Side-chain preferences of a minibinder against an Agarivorans beta-1,4-galactosyltransferase

The target is a beta-1,4-galactosyltransferase from Agarivorans, an enzyme that transfers galactose to an acceptor sugar. The site considered here spans several helices and loops, mixing acidic and basic side chains with nonpolar patches.

The target sequence is: MKIFVISLSRSTGRRDLITRELAKTELDFEFFDAVDGVKGEHPLFQKYDEARAKWQGGAGLNAGELGCFASHYLMWQKCIELDESIFVFEDDVLIPDNFYDVFTLLDEVLPRYEYIKLGRGRLRSLWPVGEFVEEEPLGPLQIVKYMRQTDCAHAYALTPSAAKRFVKNASSWIHPVDDYMDKEQLSEVLQFGVEPRYVFQRGEDSDIKQTIDENTK

The starting design, a three-helix minibinder of 64 residues, is: MELTEKERLALLSDVLDDRIDRAQGGPSPADRRADRRDRYEFKADGYPDEESLRRRAAAARARR

Folding the sequences together gives this model.
């Protein structure tokens, strides 16, 4: 399974940080140039339905949210083009020391689930994610079916079949991409993940992680 | 505005999630949007630190 890291080509500092994180795993990876929403122009932005987005969410999508949606949309298209499962990181992740072993097991089970998040949102780390259904072990982790929105899209595995459904159902963009990916009724892709919380975002520390682990028990 | 059936089901799901989150003192939709925008701001070396995250969580709890 190929690993891609979504990152702006100009974000050299962020690229250096994630390169150091991945060096610990000894896994090969490839940067995928993120769409720069600040530039304000990209062919995919024609998919943004501002009227519907504002009607449902009030504020619509800003430039950064549009750039992020386009970046993940292109990753889904890349998955379809390769006709191979992929793993996606954003460039702000903290990668656990045992990621090599978890990644190897994940590659074996992914066809059963099609889309598995290896991390949930950092605000959700301060509150329970609510109800979830345990599916099967993944080494020291548990694969789960999330029943509620968990936010963020910073680490996930994806099959071509799930990527096709993400692309098909994103013909109009009305939600931020991480909200869309959590909305099974829109995407037609079931939201699976892992527990306890596994891939964290930069800026979090062990005290926050420890508190979350205590709350999820 | 006319919504598709899928859009209507997604809105109902959002309303239910928001009610559960409010009852538990969790993040509002606005808190989640603010956090997302901080993540997608184009900072070469920057990222919201732990203190910034704690301030947002504290502000969310205070609004209950």
């Amino acid at each position: 399974m190929k690993i891609f890291v979504i990152s702006l080509s100009r974000s050299t500092g962020r690229r250096d940080l994630i390169t150091r994180e991945l060096a610990k795993t000894e896994l090969d990876f490839e940067f995928f140039d993120a769409v720069d929403g600040v530039k304000g122009e990209h062919p995919l932005f024609q998919k943004y339905d501002e009227a519907r987005a504002k009607w449902q969410g009030g504020a619509g999508l800003n430039a950064g949210e549009l750039g992020c949606f386009a970046s993940h949309y292109l990753m889904w298209q890349k998955c379809i083009e390769l006709d191979e499962s992929i793993f996606v990181f954003e460039d702000d992740v903290l990668i656990p020391d045992n990621f090599y072993d978890v990644f190897t097991l994940l590659d074996e089970v992914l066809p059963r689930y099609e889309y598995i998040k290896l991390g949930r949102g950092r605000l959700r780390s301060l509150w329970p994610v609510g109800e979830f259904v345990e599916e099967e072990p993944l080494g020291p982790l548990q694969i789960v079916k999330y029943m509620r929105q968990t936010d963020c899209a910073h680490a996930y595995a994806l099959t071509p079949s799930a990527a096709k459904r993400f692309v098909k159902n994103a013909s109009s963009w009305i939600h931020p991409v991480d909200d869309y990916m959590d909305k099974e009724q829109l995407s037609e892709v079931l939201q699976f993940g892992v527990e306890p919380r596994y891939v964290f975002q930069r800026g979090e520390d062990s005290d926050i992680k420890q508190t979350i682990d205590e709350n999820t028990k | 505005m006319e919504l598709t059936e899928k859009e209507r089901l997604a809105l109902l799901s959002d309303v239910l999630d928001d009610r559960i989150d409010r009852a538990q003192g969790g993040p509002s939709p606005a808190d989640r949007r603010a956090d997302r925008r901080d993540r997608y701001e184009f900072k070469a070396d920057g990222y919201p630190d732990e203190e910034s995250l704690r301030r947002r969580a504290a502000a969310a709890r205070a609004r209950r």

All structures and outcomes below are computed predictions, plausible but untested by experiment. Each design carries mutations in the binder and is compared with the best design so far, called the template.

P29L/E41Q brings a predicted gain in complex formation and becomes the template. Neither position, both in helix 2, holds a steady contact before or after. Elsewhere, binder Asp17 gains a salt bridge to target Arg124, and binder Arg32 settles against target Leu123 and Arg124. The effect may be indirect, and neither mutation can be credited alone.

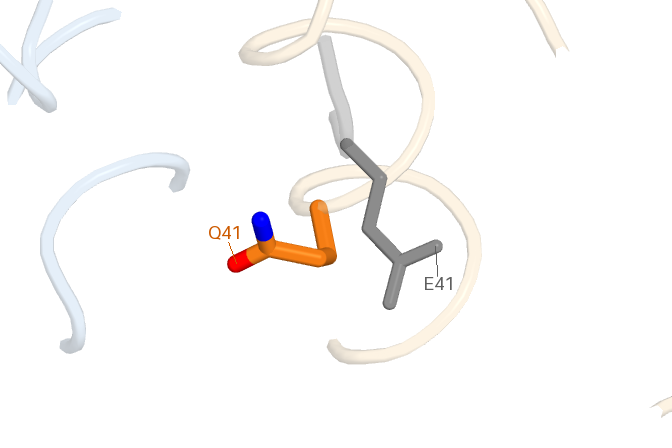
E41Q, with the old side chain gray and the new one orange; target residues, blue in the close-ups, are too distant to appear here. Only one of the repeated predictions is pictured each time, with dashes for its possible hydrogen bonds; a bond that most other predictions lack is treated as absent in the text.

In predicted binding, the Y40T/D45E variant is improved, and both helix 2 mutations are kept. Binder Tyr40 lies against target Gly64, Glu65 and Cys68 and hydrogen-bonds to Asp178, whereas threonine reaches only the first two. Binder Glu45 loses the backbone hydrogen bond that aspartate makes to target Arg10. These losses do not explain the gain, although a new salt bridge from binder Arg33 to target Asp179 may contribute.

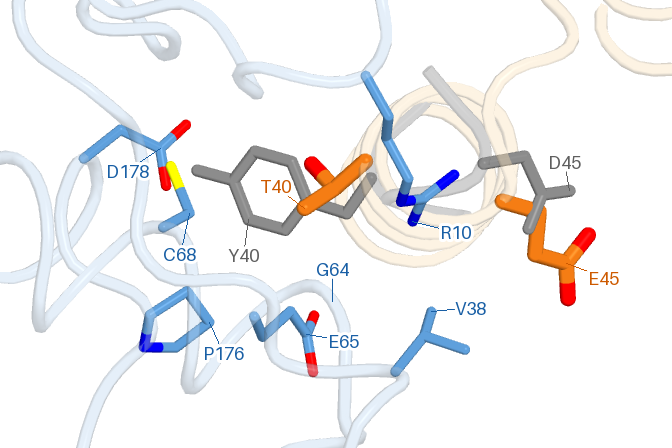
Y40T/D45E with target Arg10, Val38, Gly64, Glu65, Cys68 and Asp178.

It would seem that D21Q/D35E leaves modelled affinity about where it was, so the template stands. In helix 1, binder Gln21 gives up the aspartate's salt bridges to target Arg124 and Arg148. In helix 2, binder Glu35 preserves the bridge to target Arg122 and the contact with Leu123. The bridges from position 21 appear dispensable, unless the longer acid at 35 offsets their loss.

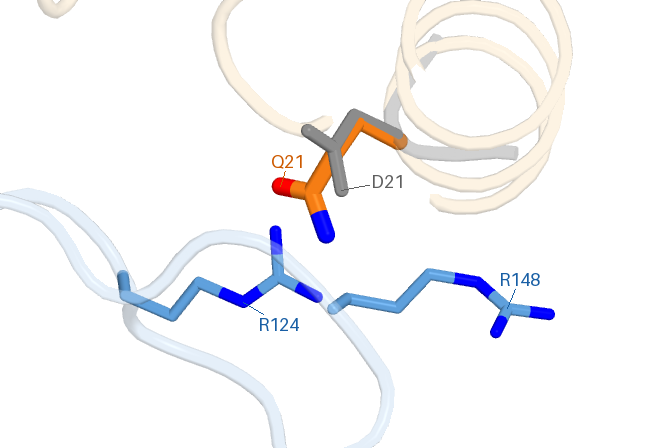
D21Q beside target Arg124 and Arg148.

According to the prediction, E2I/Q41E makes the binder worse at holding the target, and it is set aside. Binder residue 2, in the opening loop, keeps its backbone hydrogen bond to target Arg52. Binder Gln41, which in this template hydrogen-bonds to the backbone of target Gly64, gives way to a glutamate with no stable partner. This is the likelier cause, since an amide can donate a hydrogen bond and a carboxylate cannot.

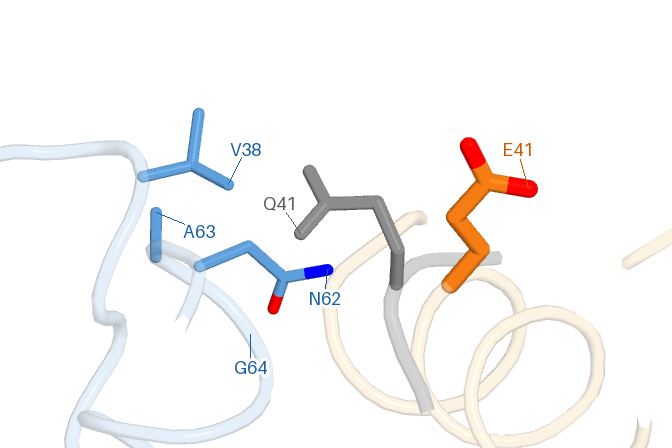
Q41E near target Val38, Asn62, Ala63 and Gly64.

The computed consequence of Q41M/E45I is a large loss in complex formation, and neither mutation is kept. Binder Met41 touches target Asn62 but lacks the bond to Gly64, while binder Ile45 rests on target Val38, which glutamate only grazes. Nonpolar contact seems a poor substitute for the glutamine's hydrogen bond, though either mutation could be responsible.

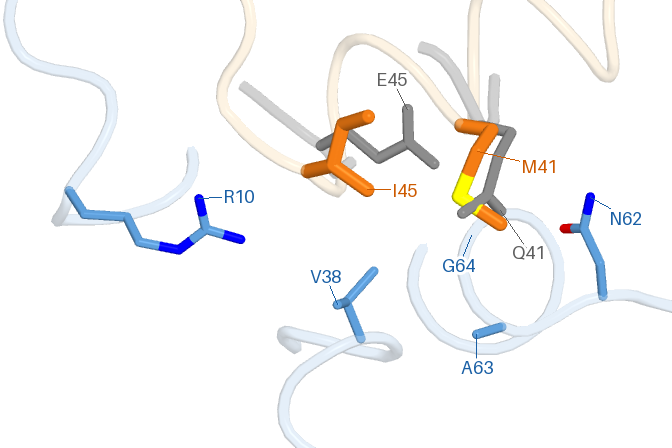
Q41M/E45I with target Arg10, Val38, Asn62 and Gly64.

As modelled, binding of the M1V/Y47I variant is improved, making it the template. At the binder's N-terminus, valine retains contact with target Arg52 and Trp55 but not Ala51. In the loop after helix 2, binder Ile47 forms a backbone hydrogen bond to target Arg14, which tyrosine hardly reaches. Salt bridges also appear from binder Arg39, Lys43 and Asp49 to target Glu90, Asp91 and Arg14, respectively, suggesting that this whole segment sits better.

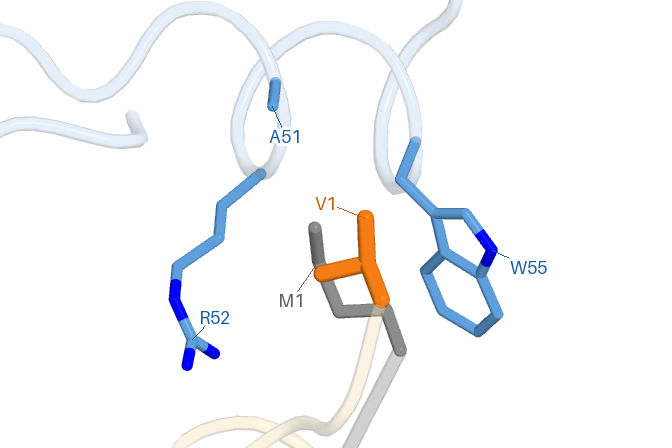
M1V beside target Ala51, Arg52 and Trp55.

R32N/T40Y appears to leave predicted affinity far lower and is not adopted. Binder Asn32 replaces the arginine's salt bridge to target Asp151 with a hydrogen bond and loses contact with Arg124. Binder Tyr40 reaches target Glu65, Cys68 and Asp178, but the pose shifts and binder Arg33 parts from target Asp179. A short, neutral residue at 32 may anchor helix 2 poorly, although this design alone cannot separate the mutations.

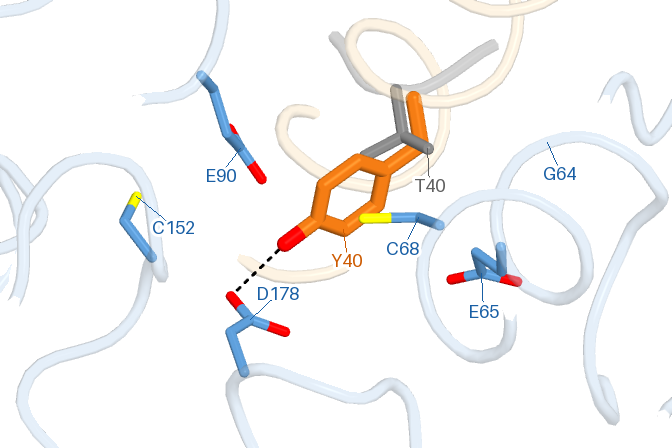
T40Y among target Gly64, Glu65, Cys68, Glu90, Cys152 and Asp178.

By the prediction, V1M/Q24L makes the binder no better or worse at holding the target, and the template is retained. Binder Met1 recovers contact with target Ala51, while position 24 in helix 1 trades target Pro128 for Trp127. Unless the two effects cancel, position 1 accepts either residue, which points to Y47I as the more useful half of M1V/Y47I.

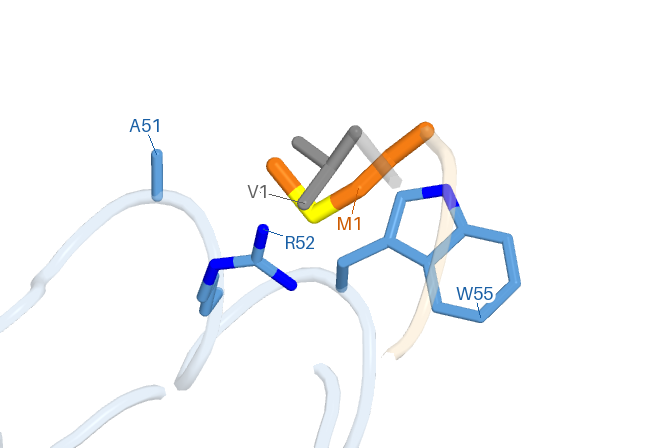
V1M beside target Ala51, Arg52 and Trp55.

For L11R/R32M, the expected result is a large loss in complex formation, and the pair is discarded. The binder cannot be placed reliably, so only the old contacts offer clues. Binder Leu11 in helix 1 leans on target Trp55, and binder Arg32 pairs with target Asp151. Adding charge to a nonpolar contact while removing it from a salt bridge could unsettle both helices.

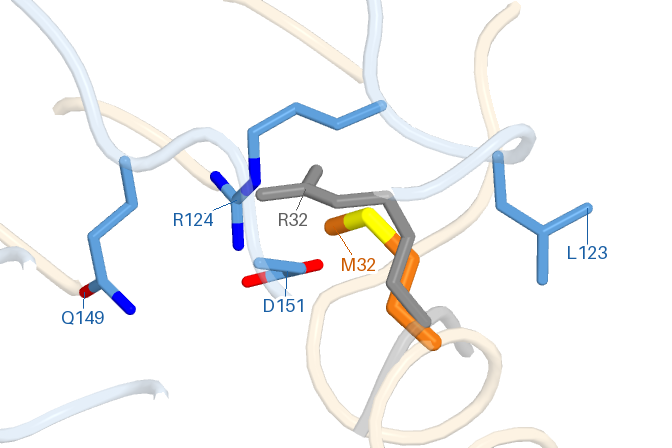
R32M with target Leu123, Arg124, Gln149 and Asp151.

Predicted binding of the Q41E/L53P variant is severely impaired, so the template stays. Binder Glu41 again lacks the bond to target Gly64. Binder Leu53 in helix 3 lies against target Arg122, Gly203 and Glu204, whereas proline keeps none of these contacts and may distort the helix. The loss exceeds that of E2I/Q41E, hinting at a cost from proline, although the templates differ.

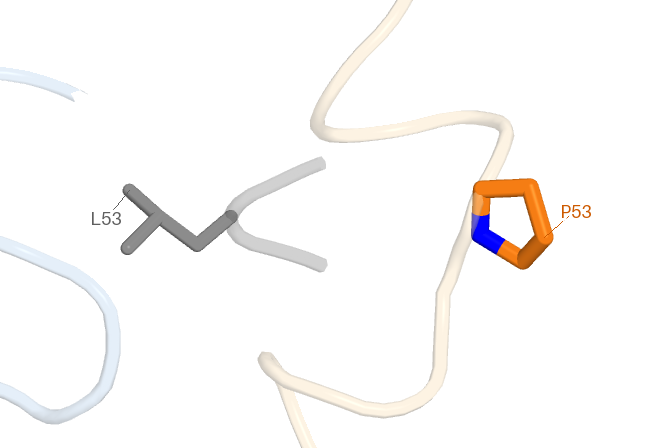
L53P, with the old binder laid onto the new pose and no target residue near enough to draw.

T40Y on its own would seem to leave computed affinity higher, and it enters the template. Binder Thr40 here touches only target Gly64, while the aromatic ring also covers Glu65 and Cys68, plausibly filling the surface better. Because R32N/T40Y comes from the same template, its large loss now points to R32N. The earlier gain of Y40T/D45E may reflect D45E or the different surrounding sequence.

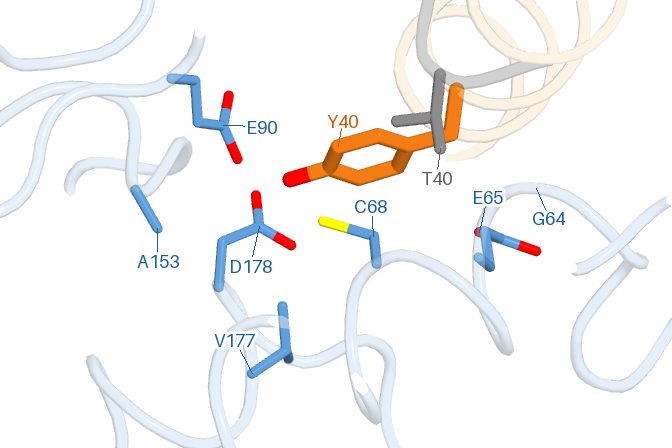
T40Y among target Gly64, Glu65, Cys68, Ala153, Val177 and Asp178.

The prediction is that A44Y makes the binder much worse at holding the target, so alanine stays. Binder Ala44 in helix 2 makes a backbone hydrogen bond to target Arg10. Tyrosine loses it and reaches toward target Ile6, Gly67 and Cys68, hydrogen-bonding to His72 and Glu90, while binder Arg39 loses its bridge to that same glutamate. Despite its new contacts, the ring probably crowds a region that suits a small residue.

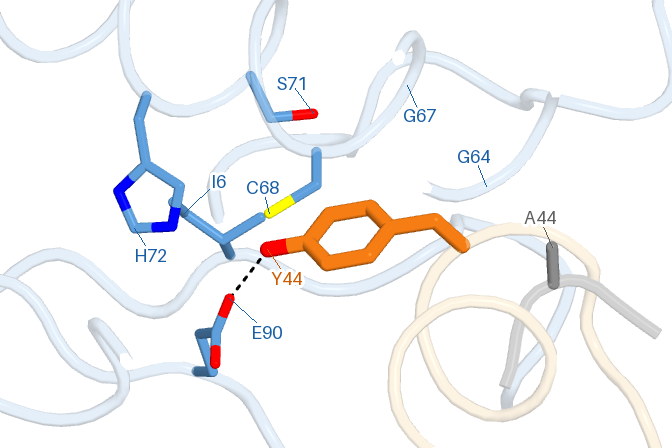
A44Y among target Ile6, Gly67, Cys68, His72 and Glu90.

A10S/D49L carries a predicted loss in complex formation and is dropped. In helix 1, binder Ser10 hydrogen-bonds to target Lys183 but gives up the alanine's contact with Gln185. In helix 3, binder Leu49 still touches target Arg14 and Arg202 but cannot form the aspartate's salt bridges with them. Losing these may outweigh relief from the repulsion of nearby target Asp92.

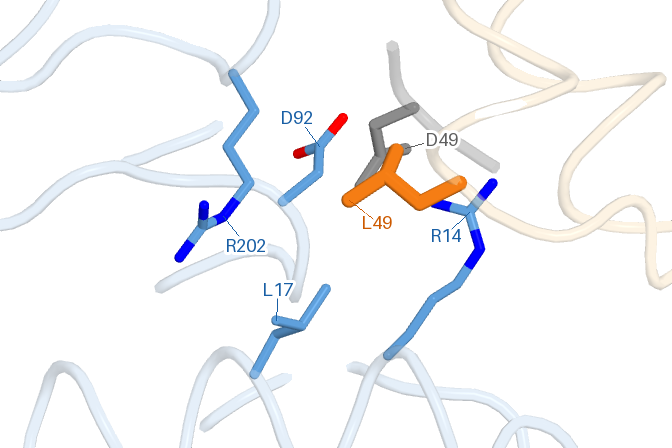
D49L with target Arg14, Leu17, Asp92 and Arg202.

In modelled binding, the R33Q/K43D variant is greatly impaired, and it is not carried forward. Binder Arg33 only brushes the target in this template, so glutamine has little to lose. Binder Lys43 in helix 2, however, forms salt bridges with target Glu90, Asp91 and Asp92, which aspartate exchanges for a bridge to Arg14 and a backbone bond to Arg10. Charge reversal beside this acidic cluster is the likelier cause.

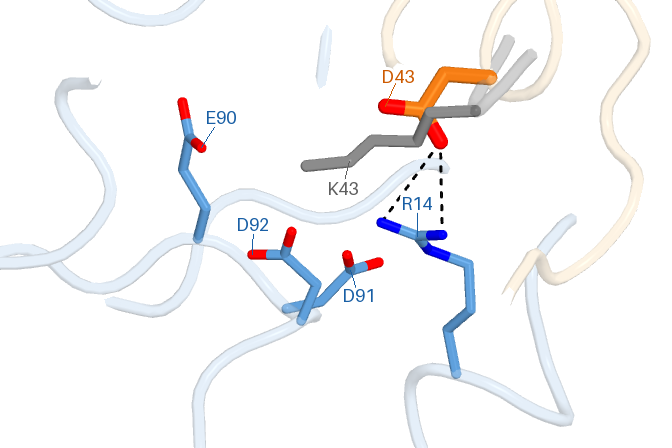
K43D with target Arg14, Glu90, Asp91 and Asp92.

It appears that Q41T/D49W leaves expected affinity far lower, and the template is unchanged. Binder Thr41 hydrogen-bonds to target Asn62 instead of Gly64. Binder Trp49 spreads over target Arg14, Asp91, Asp92 and Arg202 but forms no salt bridges. Both mutations remove specific polar interactions, for which added surface apparently does not compensate.

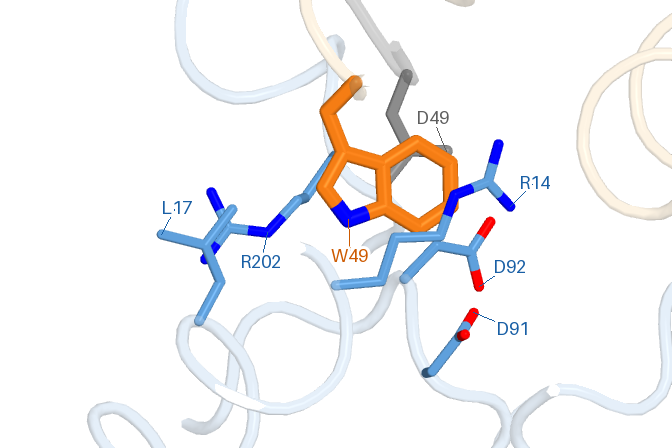
D49W with target Arg14, Leu17, Asp91, Asp92 and Arg202.

According to the prediction, D35W/R36D makes the binder far worse at holding the target, and it is set aside. Binder Trp35 touches target Arg122 without the former salt bridge. Binder Arg36 in helix 2 bridges target Asp151 and Asp178, and aspartate puts a negative charge beside both. Turning attraction into repulsion probably matters most, though the tryptophan may add to the loss.

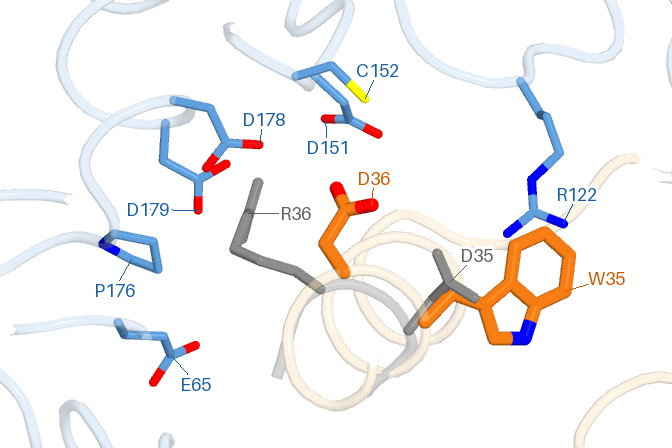
D35W/R36D with target Arg122, Asp151, Pro176, Asp178 and Asp179.

The best design overall carries M1V/P29L/E41Q/D45E/Y47I, with position 40 back at its starting tyrosine. It is predicted to bind far better than the starting design, and its interface is modelled with confidence.

Its sequence is: VELTEKERLALLSDVLDDRIDRAQGGPSLADRRADRRDRYQFKAEGIPDEESLRRRAAAARARR

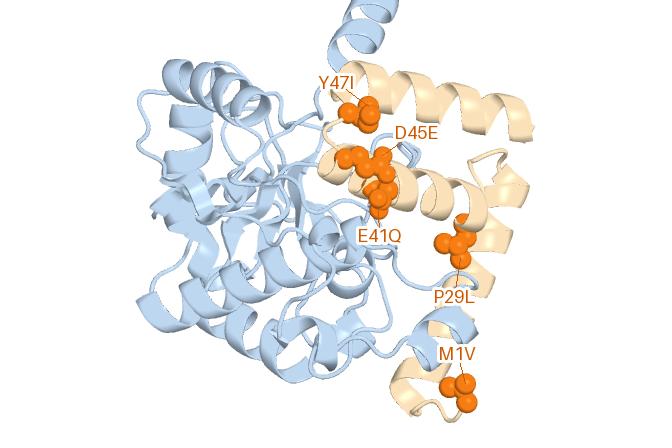
The final complex, with the target pale blue, the binder pale orange and side chains that differ from the start as orange spheres.

The predictions favor an interface centred on helix 2, with charges matched to the target, although most positions are judged from paired mutations. Binder Arg32 and Arg36 supply long, positive side chains for target Asp151 and, in the latter case, Asp178, while binder Arg39 and Lys43 meet the target's acidic stretch from Glu90 to Asp92. The same helix favors tyrosine at 40 in the final context, glutamine at 41 for the backbone of target Gly64, and a small residue at 44. Either acid at 35 can pair with target Arg122. On the flanks, binder Asp49 suits target Arg14 and Arg202, binder Leu11 and Leu53 provide nonpolar contact, and isoleucine seems preferable to tyrosine at 47. Binder positions 1, 21 and 24 appear more tolerant. The predictions disfavor removing or reversing the positive charge at 32, 36 or 43, replacing Gln41, adding bulk at 44, making 49 hydrophobic, charging position 11 and placing proline in helix 3.